The target is bacterial thioredoxin.

Target sequence: MKLTELNDRSLPDFLQKSRTPALVAFTAAWSKPSRAMYPVLEELARQYDSVVEFALVDADSSRNSLNHYGVLSIPTYLYFRNGRVVDRFIGALTKEKLTDRLEQVLQLKK

Starting nanobody, numbered sequentially along the chain: EVQLVESGGGLVQPGGSLRLSCAASGFTSSNAAMAWFRQAPGKEREGVSGIDLDDGDTYYADSVKGRFTISSDNAKNTVYLQMNSLRPEDTAVYYCARFEKIGDSYYLDPSGTYWGKGTLVTVSS

Predicted starting complex, target first:
């Protein structure tokens, strides 16, 4: 399942239209820890389909979004509920740790 | 005190080759990634290739795969971009960038991101 790719223009619209919690990952292709997370995020997007929306923002081409959300490093994950940031994490995480944190932060079933 | 200096740009015919160098000085660690970006006239700057200085992992944009090769010489604090089979659309100013790592993240702000002044590559017959 291919992740939604967003930029400075499309990220606000994505958040305004989202009816579920969302996880937005700020990444860059030159960043090995970012690339390592792509298959993990794709699998989670499949697993949480219709429960959590997932998207990528390319940090190199989305400077306004970086500044607006105070993203100072990559990979960085912003968790949104009702269009507001409710948590963030930094760095590459195992699928297990990202799953545990995702469910805890978004108050999903277990 | 910290500095990135690109060199090796120039005028070359289509099908030709160039080798760019990016010499880094003033840095105390190889805990970083380095990348090449390019900006053609009237276009936004785009990523070309990157390398992790710790383990040598490499990245290439689709438009340059198979034609460009990135490498590093950590003893000399230098990263190279070998550009083969050059095309007119490769014409751009090429910039070297260095992104410093903390843990398993890379800094994006000015305190951990450094850019060279660029070197011009012109591919024209």
């Amino acid at each position: 399942m291919k992740l939604t790719e967003l930029n400075d223009r499309s990220l606000p619209d994505f958040l305004q239209k989202s009816r579920t919690p969302a996880l937005v990952a700020f990444t860059a292709a030159w960043s090995k820890p970012s690339r390592a997370m792509y298959p993990v995020l794709e699998e989670l997007a499949r697993q949480y389909d219709s429960v959590v929306e997932f998207a990528l923002v390319d940090a190199d081409s989305s400077r306004n979004s970086l500044n607006h959300y105070g993203v100072l490093s990559i990979p960085t994950y912003l968790y949104f509920r009702n269009g507001r940031v409710v948590d963030r994490f930094i760095g590459a995480l195992t699928k297990e740790k990202l799953t545990d944190r995702l469910e805890q932060v978004l108050q999903l079933k277990k | 005190e910290v500095q990135l200096v690109e060199s090796g740009g120039g005028l070359v015919q289509p099908g030709g080759s160039l080798r760019l160098s990016c010499a880094a000085s003033g840095f105390t660690s190889s805990n970083a990634a380095m990348a090449w970006f390019r900006q053609a006239p009237g276009k936004e700057r785009e990523g070309v290739s990157g390398i992790d200085l710790d383990d040598g992992d490499t990245y290439y944009a689709d438009s340059v795969k198979g034609r460009f090769t990135i490498s590093s010489d950590n003893a000399k604090n230098t990263v190279y971009l070998q550009m083969n089979s050059l095309r007119p659309e490769d014409t751009a100013v090429y910039y070297c960038a260095r992104f410093e790592k903390i843990g398993d993240s890379y800094y994006l702000d000015p305190s951990g991101t450094y850019w060279g002044k660029g070197t011009l590559v012109t591919v024209s017959s």

All structures here are computed, and every statement about binding is a prediction from the modelled interface rather than a measurement.

Trial 1 makes the mutation Y107F in CDR3, and it is predicted to be tolerated, with essentially no change in binding. The binder's tyrosine only grazes target residues L72 and S73, and phenylalanine does the same. The two side chains differ by a hydroxyl group, which appears to contribute little here. The starting design remains the reference, the best design so far and the one on which the next trial is built.

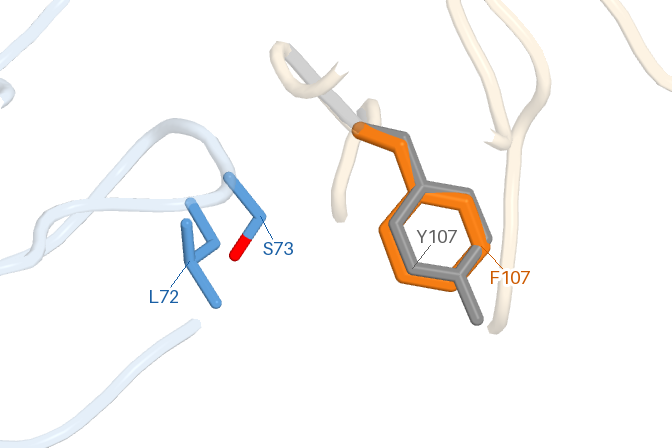
Y107F beside target L72 and S73, with the old side chain in gray, the new one in orange and target residues in blue. The close-ups each come from a single predicted structure, whose polar contacts are dashed; a bond that most other predictions lack is treated as absent in the text.

Trial 2 tries L108P, also in CDR3, and predicted affinity is far lower. The leucine rests against target L66, L72, S73 and I74, and its backbone hydrogen-bonds to the backbone of L72. With proline, the binder cannot be placed reliably on the target. Proline lacks a backbone NH and restricts the shape of a loop, so it may be incompatible with this pairing of the two chains. The reference is unchanged.

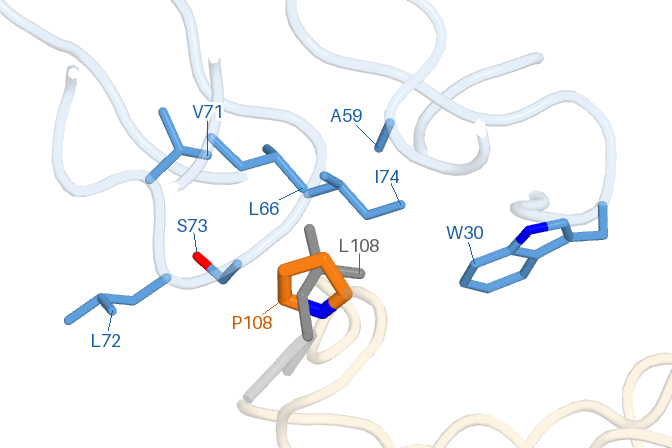
L108P with target W30, L66, L72, S73 and I74.

In trial 3, A35F/S105G is predicted to weaken binding. Binder position 35, in CDR1, touches target W30 as either alanine or phenylalanine. In CDR3, S105 hydrogen-bonds to the backbone of target G91, whereas glycine merely brushes P33, I74 and P75. Elsewhere, binder A33 loses target W30, binder F37 loses target D60, and the salt bridge from binder D55 to target K32 breaks. Crowding by the new ring and the missing hydrogen bond are both plausible causes, and neither mutation is kept.

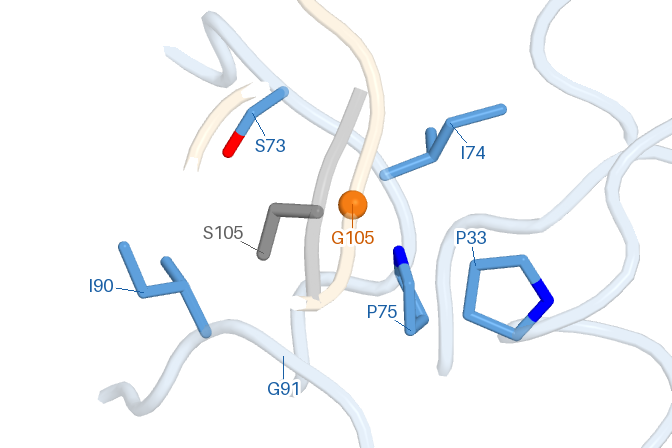
S105G with target P33, S73, I74, P75, I90 and G91.

Trial 4 changes CDR2 with D55Y/D57N, which is predicted to impair binding severely. In the reference, binder D55 forms a salt bridge with target K32, while binder D57 lies against K32 and forms a salt bridge with target R35. The variant has no dependable binding pose. Both replacements are neutral, so the likely cost is the loss of negative charge facing this basic patch, though the bulk of tyrosine could also matter. The pair is dropped.

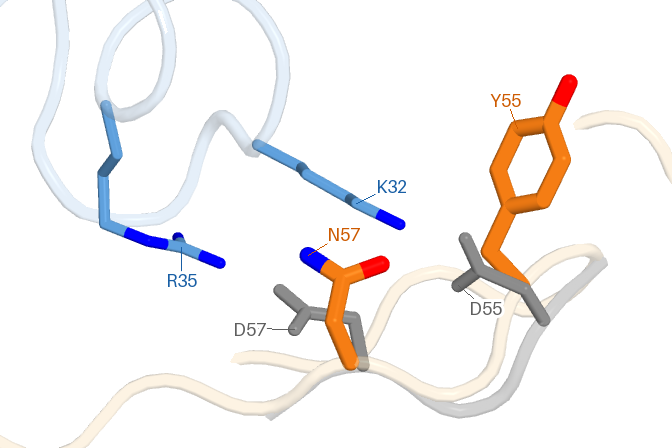
D55Y/D57N with target K32 and R35, the variant overlaid on the earlier design's pose.

With K101L/Y107N in trial 5, the modelled interaction gets stronger. Both positions are in CDR3. Binder K101 has no consistent contact with the target, and leucine lightly touches target P33. Asparagine at 107 skims target L72 and S73, as tyrosine did. Removing a positive charge from a binder that faces basic residues might help, but such faint contacts do not explain the gain, and it cannot be assigned to either mutation. This variant becomes the reference.

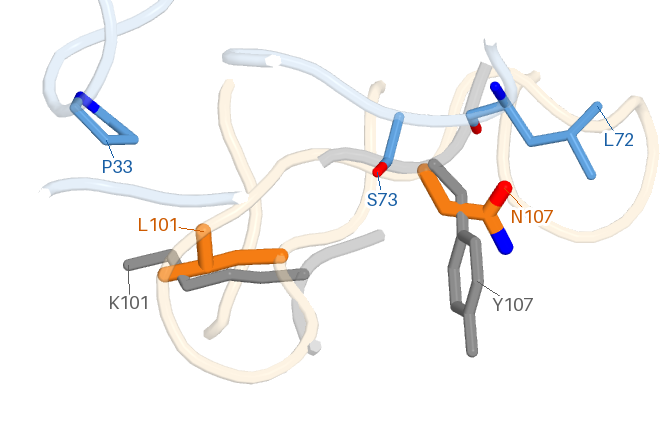
K101L/Y107N with target P33, L72 and S73.

Trial 6 introduces F99I/N107M in CDR3 and is predicted to be very damaging. Isoleucine still meets target W30, as the phenylalanine did, and methionine makes fuller contact with target S73 than asparagine. However, binder A35 loses W30, and framework residue R45 comes close to target R63, bringing like charges together. These changes suggest a less favorable seating of the binder, for which the added contact at 107 does not compensate. The reference stays.

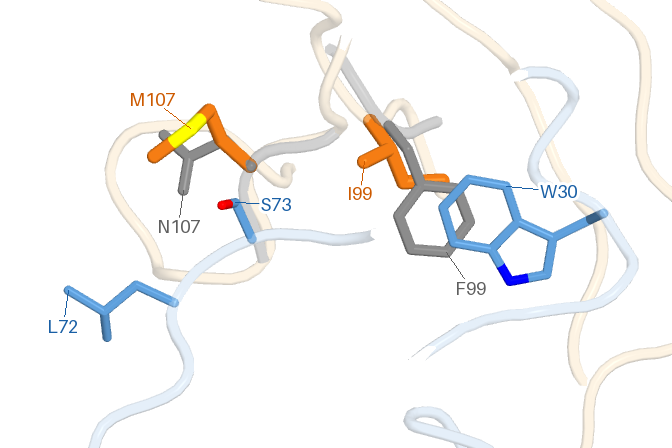
F99I/N107M with target W30, L72 and S73.

Predicted affinity for trial 7, F99I/D104L, is much lower than for the reference. In CDR3, D104 sits against target G91 and hydrogen-bonds to the backbone of A92. Leucine contacts both residues and bonds to A92 through its own backbone, and binder D109 gains a backbone hydrogen bond with target L72. Although I99 still touches target W30, binder A35 loses it, binder L108 loses target L66, and binder R45 again approaches target R63. The recurring changes point to the shared F99I, without clearing D104L. Neither is carried forward.

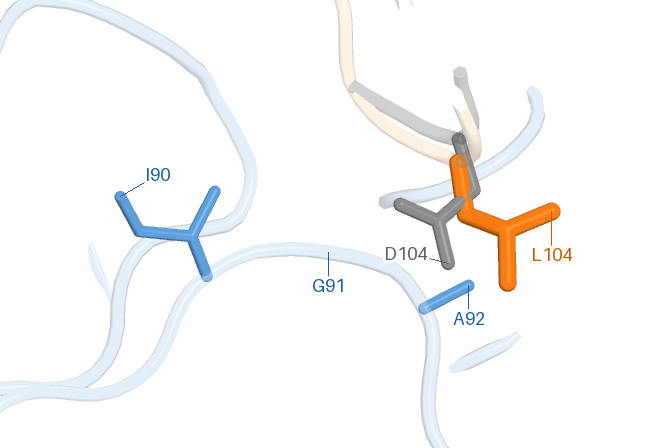
D104L with target I90, G91 and A92.

Trial 8 combines A33I in CDR1 with F99I, and the modelled interaction gets far weaker. Both positions touch target W30 before and after. Binder D52 gains a salt bridge with target K32, but binder A35, F37 and L108 lose their contacts with target W30, D60 and L66, respectively. Reshaping two sides of the pocket around the tryptophan seems to disturb the packing nearby. The variant is set aside.

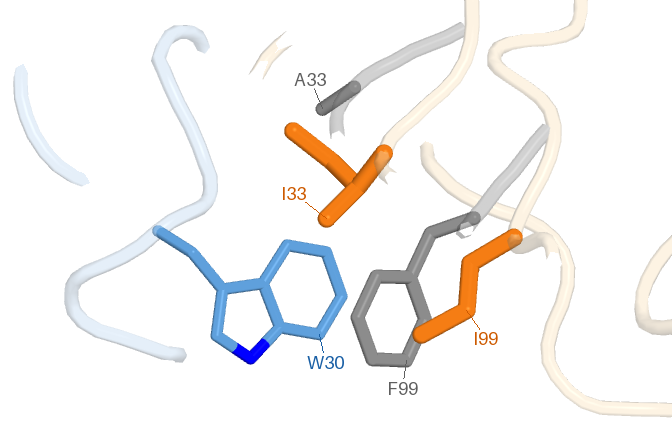
A33I/F99I around target W30.

Trial 9 tests A33I alone, which is predicted to weaken binding greatly. Isoleucine keeps the contact that alanine made with target W30, but binder A35 loses the tryptophan and binder R45 moves near target R63. In this background, the larger, branched side chain may shift the binder on its target. It does not need F99I to do harm, and the reference is retained.

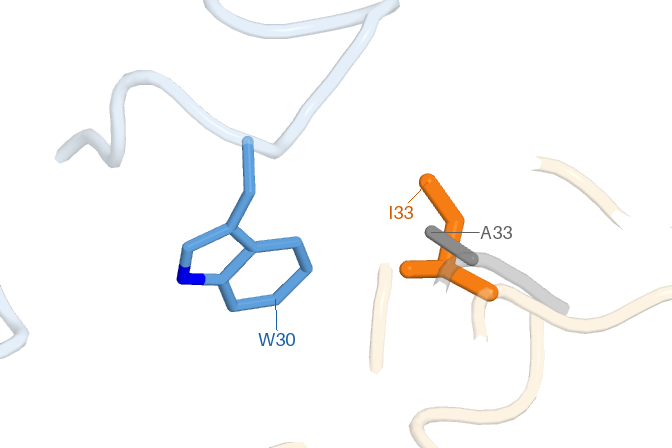
A33I beside target W30.

Trial 10 tests F99I alone, and it is predicted to impair binding, though less than the pairs that contained it. Position 99 still contacts target W30, while binder A35 no longer does. A flat phenyl ring probably fits the tryptophan's broad face better than a branched aliphatic side chain can. F99I thus plausibly accounts for part of the loss in trials 6 to 8, and phenylalanine stays.

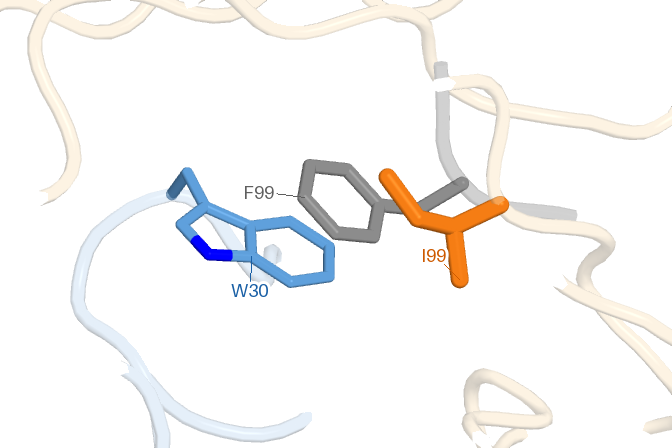
F99I beside target W30.

Trial 11 makes D57V/T58I in CDR2, and predicted affinity falls sharply. Binder D57 lies against target K32 and forms a salt bridge with R35, whereas valine only rests against R35. Binder T58 grazes R35, and isoleucine there has no lasting contact. Binder A35 also loses target W30. As in trial 4, removing an acid opposite the basic patch is a likely cost, although D57 is again changed together with a neighbor. The reference stands.

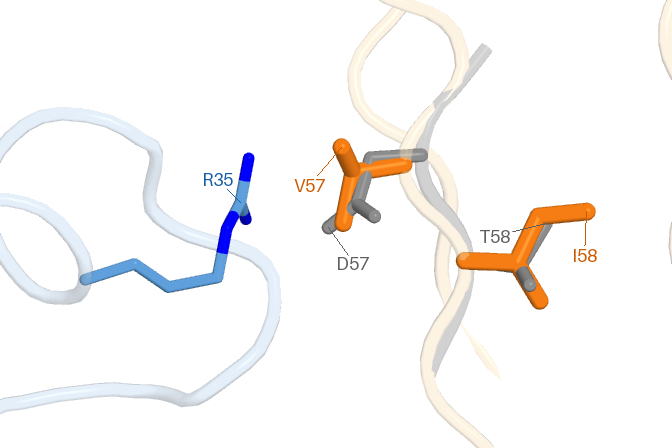
D57V/T58I with target R35, the old binder overlaid on the new pose.

In trial 12, A33G/Y106F is predicted to be highly damaging. Glycine at 33 gives up the alanine's contact with target W30. In CDR3, phenylalanine preserves the contacts of Y106 with target W30, S31 and P33, along with the backbone hydrogen bond to I74. The visible loss is therefore at 33, where glycine may leave a gap and loosen the loop, but a role for the tyrosine hydroxyl cannot be excluded. Both mutations are discarded.

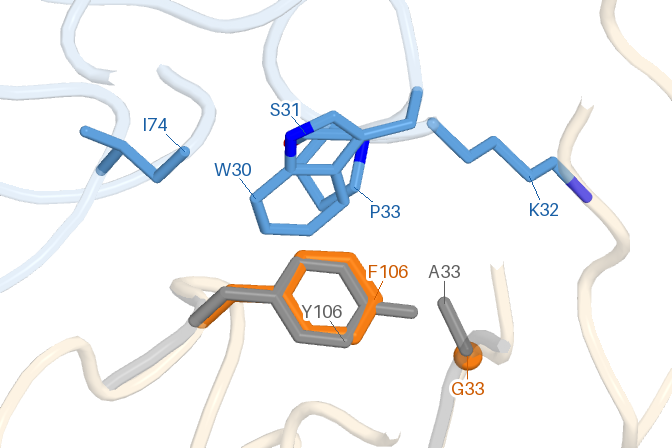
A33G/Y106F with target W30, S31, P33 and I74.

Trial 13, A35Q/S105N, is predicted to weaken binding. In the current reference, binder S105 only skims the target. Asparagine lies against target S73, I74 and I90, and hydrogen-bonds to S73 and to the backbone of I74, P75 and G91. Binder D109 also gains a backbone bond with target L72. Meanwhile, glutamine at 35 still touches target W30, and binder D57 loses contact with target K32. A larger, polar residue beside the tryptophan may outweigh the new bonds, or those bonds may not repay the cost of shedding water. The reference does not change.

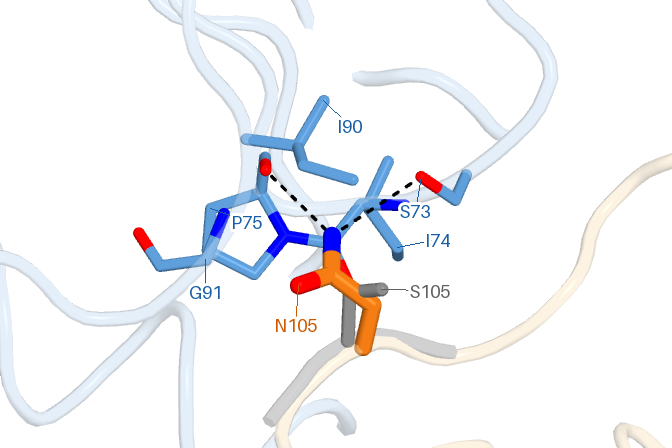
S105N with target S73, I74, P75, I90 and G91.

Trial 14 pairs A33I with D52E in CDR2, and the combination is predicted to improve binding. Binder D52 only brushes target K32, while the longer glutamate lies against it. Binder D57 trades its packing contact with K32 for a salt bridge. I33 contacts target W30, and binder A35 loses that contact, so this loss need not be harmful in itself.

The variant differs from trial 9 only by D52E, which therefore turns a large predicted loss into a gain when I33 is present. Perhaps the extra reach to K32 suits the way the binder sits with isoleucine. The effect of D52E without I33 is unknown. Both mutations enter the new reference.

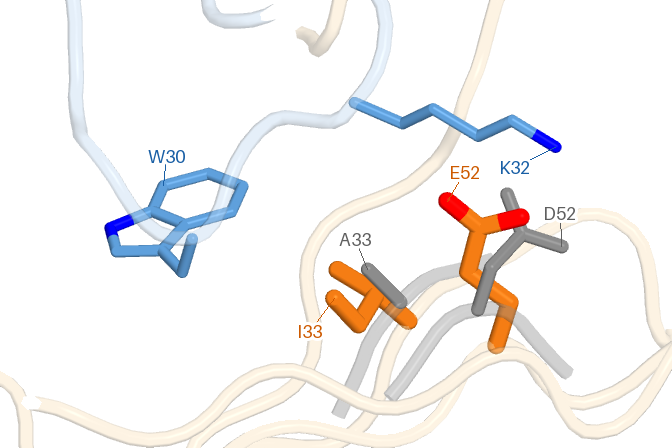
A33I/D52E with target W30 and K32.

With Y106L in trial 15, the modelled interaction gets much weaker. Leucine keeps the backbone hydrogen bond with target I74 and touches W30 and I74, but it gives up the tyrosine's contacts with S31 and P33. Binder I33, F37 and E52 also lose target W30, D60 and K32, respectively, and new contacts from binder D57 to K32 and Y59 to R35 do not make up for this. The tyrosine appears to span a surface that leucine cannot cover, and it is retained.

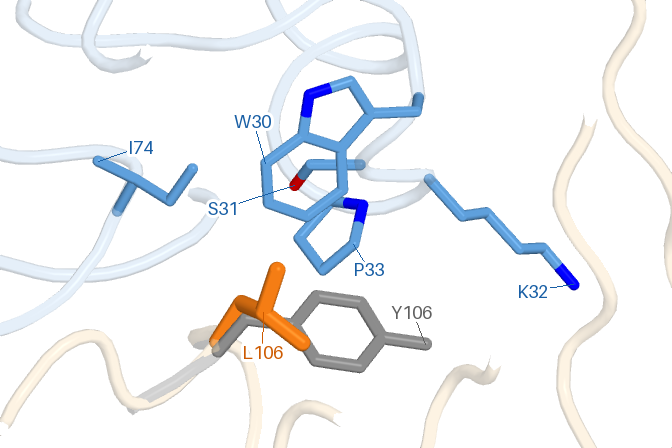
Y106L with target W30, S31, P33 and I74.

Trial 16 makes Y59K/Y106P, and predicted affinity is far lower. Binder Y59, in CDR2, lies against target A29 and W30, while Y106 covers W30, S31 and P33 and bonds to the backbone of I74. No reliable complex emerges for the variant. It removes two aromatic neighbors of the tryptophan, adds a positive charge near the basic patch and puts proline at a backbone hydrogen-bonding position. Any of these could be responsible, and the pair is dropped.

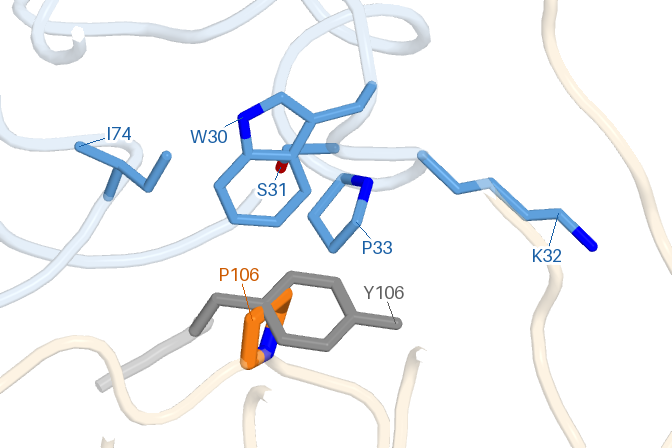
Y106P with target W30, S31, P33 and I74, the variant overlaid on the earlier design's pose.

Trial 17, Y59H/L108F, is predicted to impair binding heavily. In the reference, binder Y59 contacts target A29 and W30, and binder L108 fits among target W30, L66, L72, S73 and I74. The variant's placement is too uncertain to read contacts from. Histidine offers a smaller, more polar ring, and phenylalanine may be too bulky for the leucine's site, but their effects cannot be separated. The reference is kept.

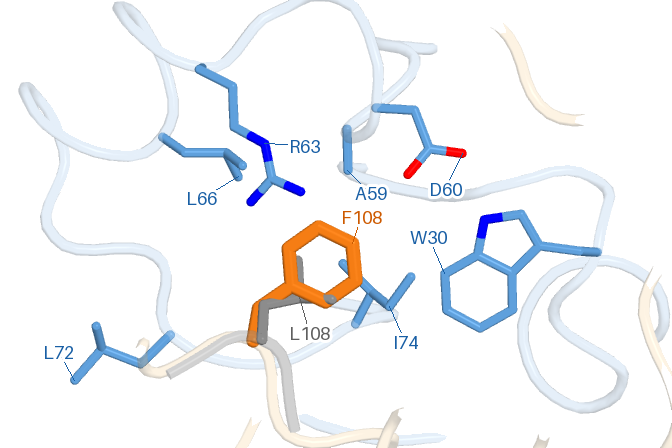
L108F with target W30, D60, R63, L66, L72 and I74.

In trial 18, I33L is predicted to weaken binding. Leucine still touches target W30, but the salt bridge between binder D57 and target K32 disappears. The two side chains are isomers, so the difference probably lies in shape: moving the branch away from the backbone may alter how CDR1 and the neighboring CDR2 meet the target. Isoleucine stays.

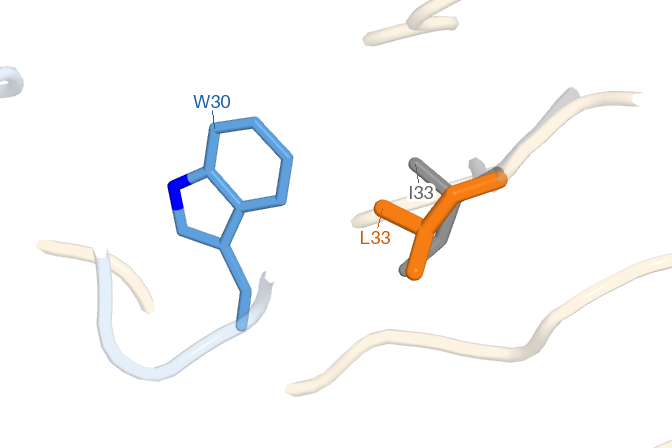
I33L beside target W30.

Trial 19 makes L108V, which is predicted to strengthen binding. Valine keeps the contacts with target W30, S73 and I74 and the backbone hydrogen bond with L72. Its shorter side chain no longer lies against L66 or L72, but its backbone gains a hydrogen bond to target R63, and binder D109 now rests against L72. A compact hydrophobic residue may let the loop settle closer while preserving the backbone pairing that proline would disturb. This variant becomes the reference.

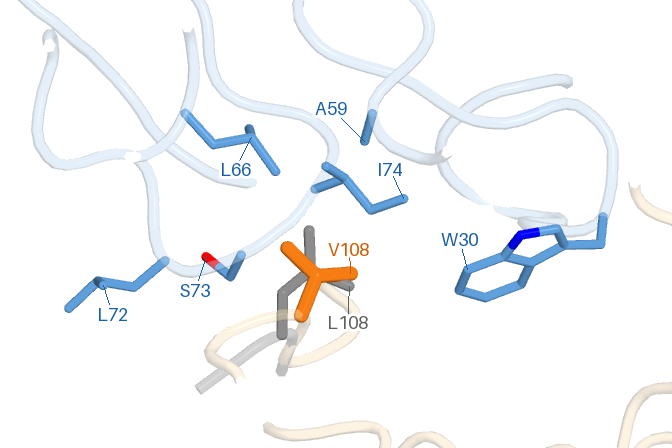
L108V with target W30, L66, L72, S73 and I74.

The best design overall is that of trial 19, carrying A33I/D52E/K101L/Y107N/L108V. Its predicted affinity is far higher than that of the starting nanobody, and its interface is modelled with confidence.

Final sequence: EVQLVESGGGLVQPGGSLRLSCAASGFTSSNAIMAWFRQAPGKEREGVSGIELDDGDTYYADSVKGRFTISSDNAKNTVYLQMNSLRPEDTAVYYCARFELIGDSYNVDPSGTYWGKGTLVTVSS

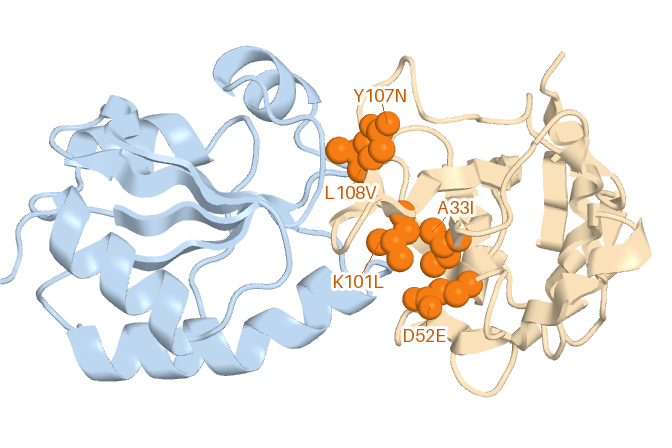
The whole final complex, with the target in pale blue, the binder in pale orange and the side chains that differ from the start as orange spheres.

For this target, the predictions favor a closely fitted, largely aromatic pocket around W30, formed by binder I33, F37, Y59, F99, Y106 and V108. They prefer phenylalanine to isoleucine at 99 and tyrosine to leucine at 106. Isoleucine at 33 is favored only in the company of E52, and neither variant that enlarges binder A35 helps. Opposite target K32 and R35, they favor an acidic CDR2, with E52 reaching K32 and the aspartates at 55 and 57 left in place, although those two are only tested in paired mutations.

Along the target's L72 to I74 stretch, the predictions favor backbone hydrogen bonds from binder 106, 108 and 109, with a compact hydrophobic side chain at 108. Binder D104 holds target G91 and A92, S105 hydrogen-bonds to S73, and P110 rests against R63. The lightly contacting positions 101 and 107 do well as leucine and asparagine together. The changes to avoid, on these predictions, are proline where the backbones pair, loss of the aromatic rings around W30, and loss of negative charge facing the basic patch. Added contacts are no guarantee of a predicted gain, particularly when the fit around the tryptophan changes with them.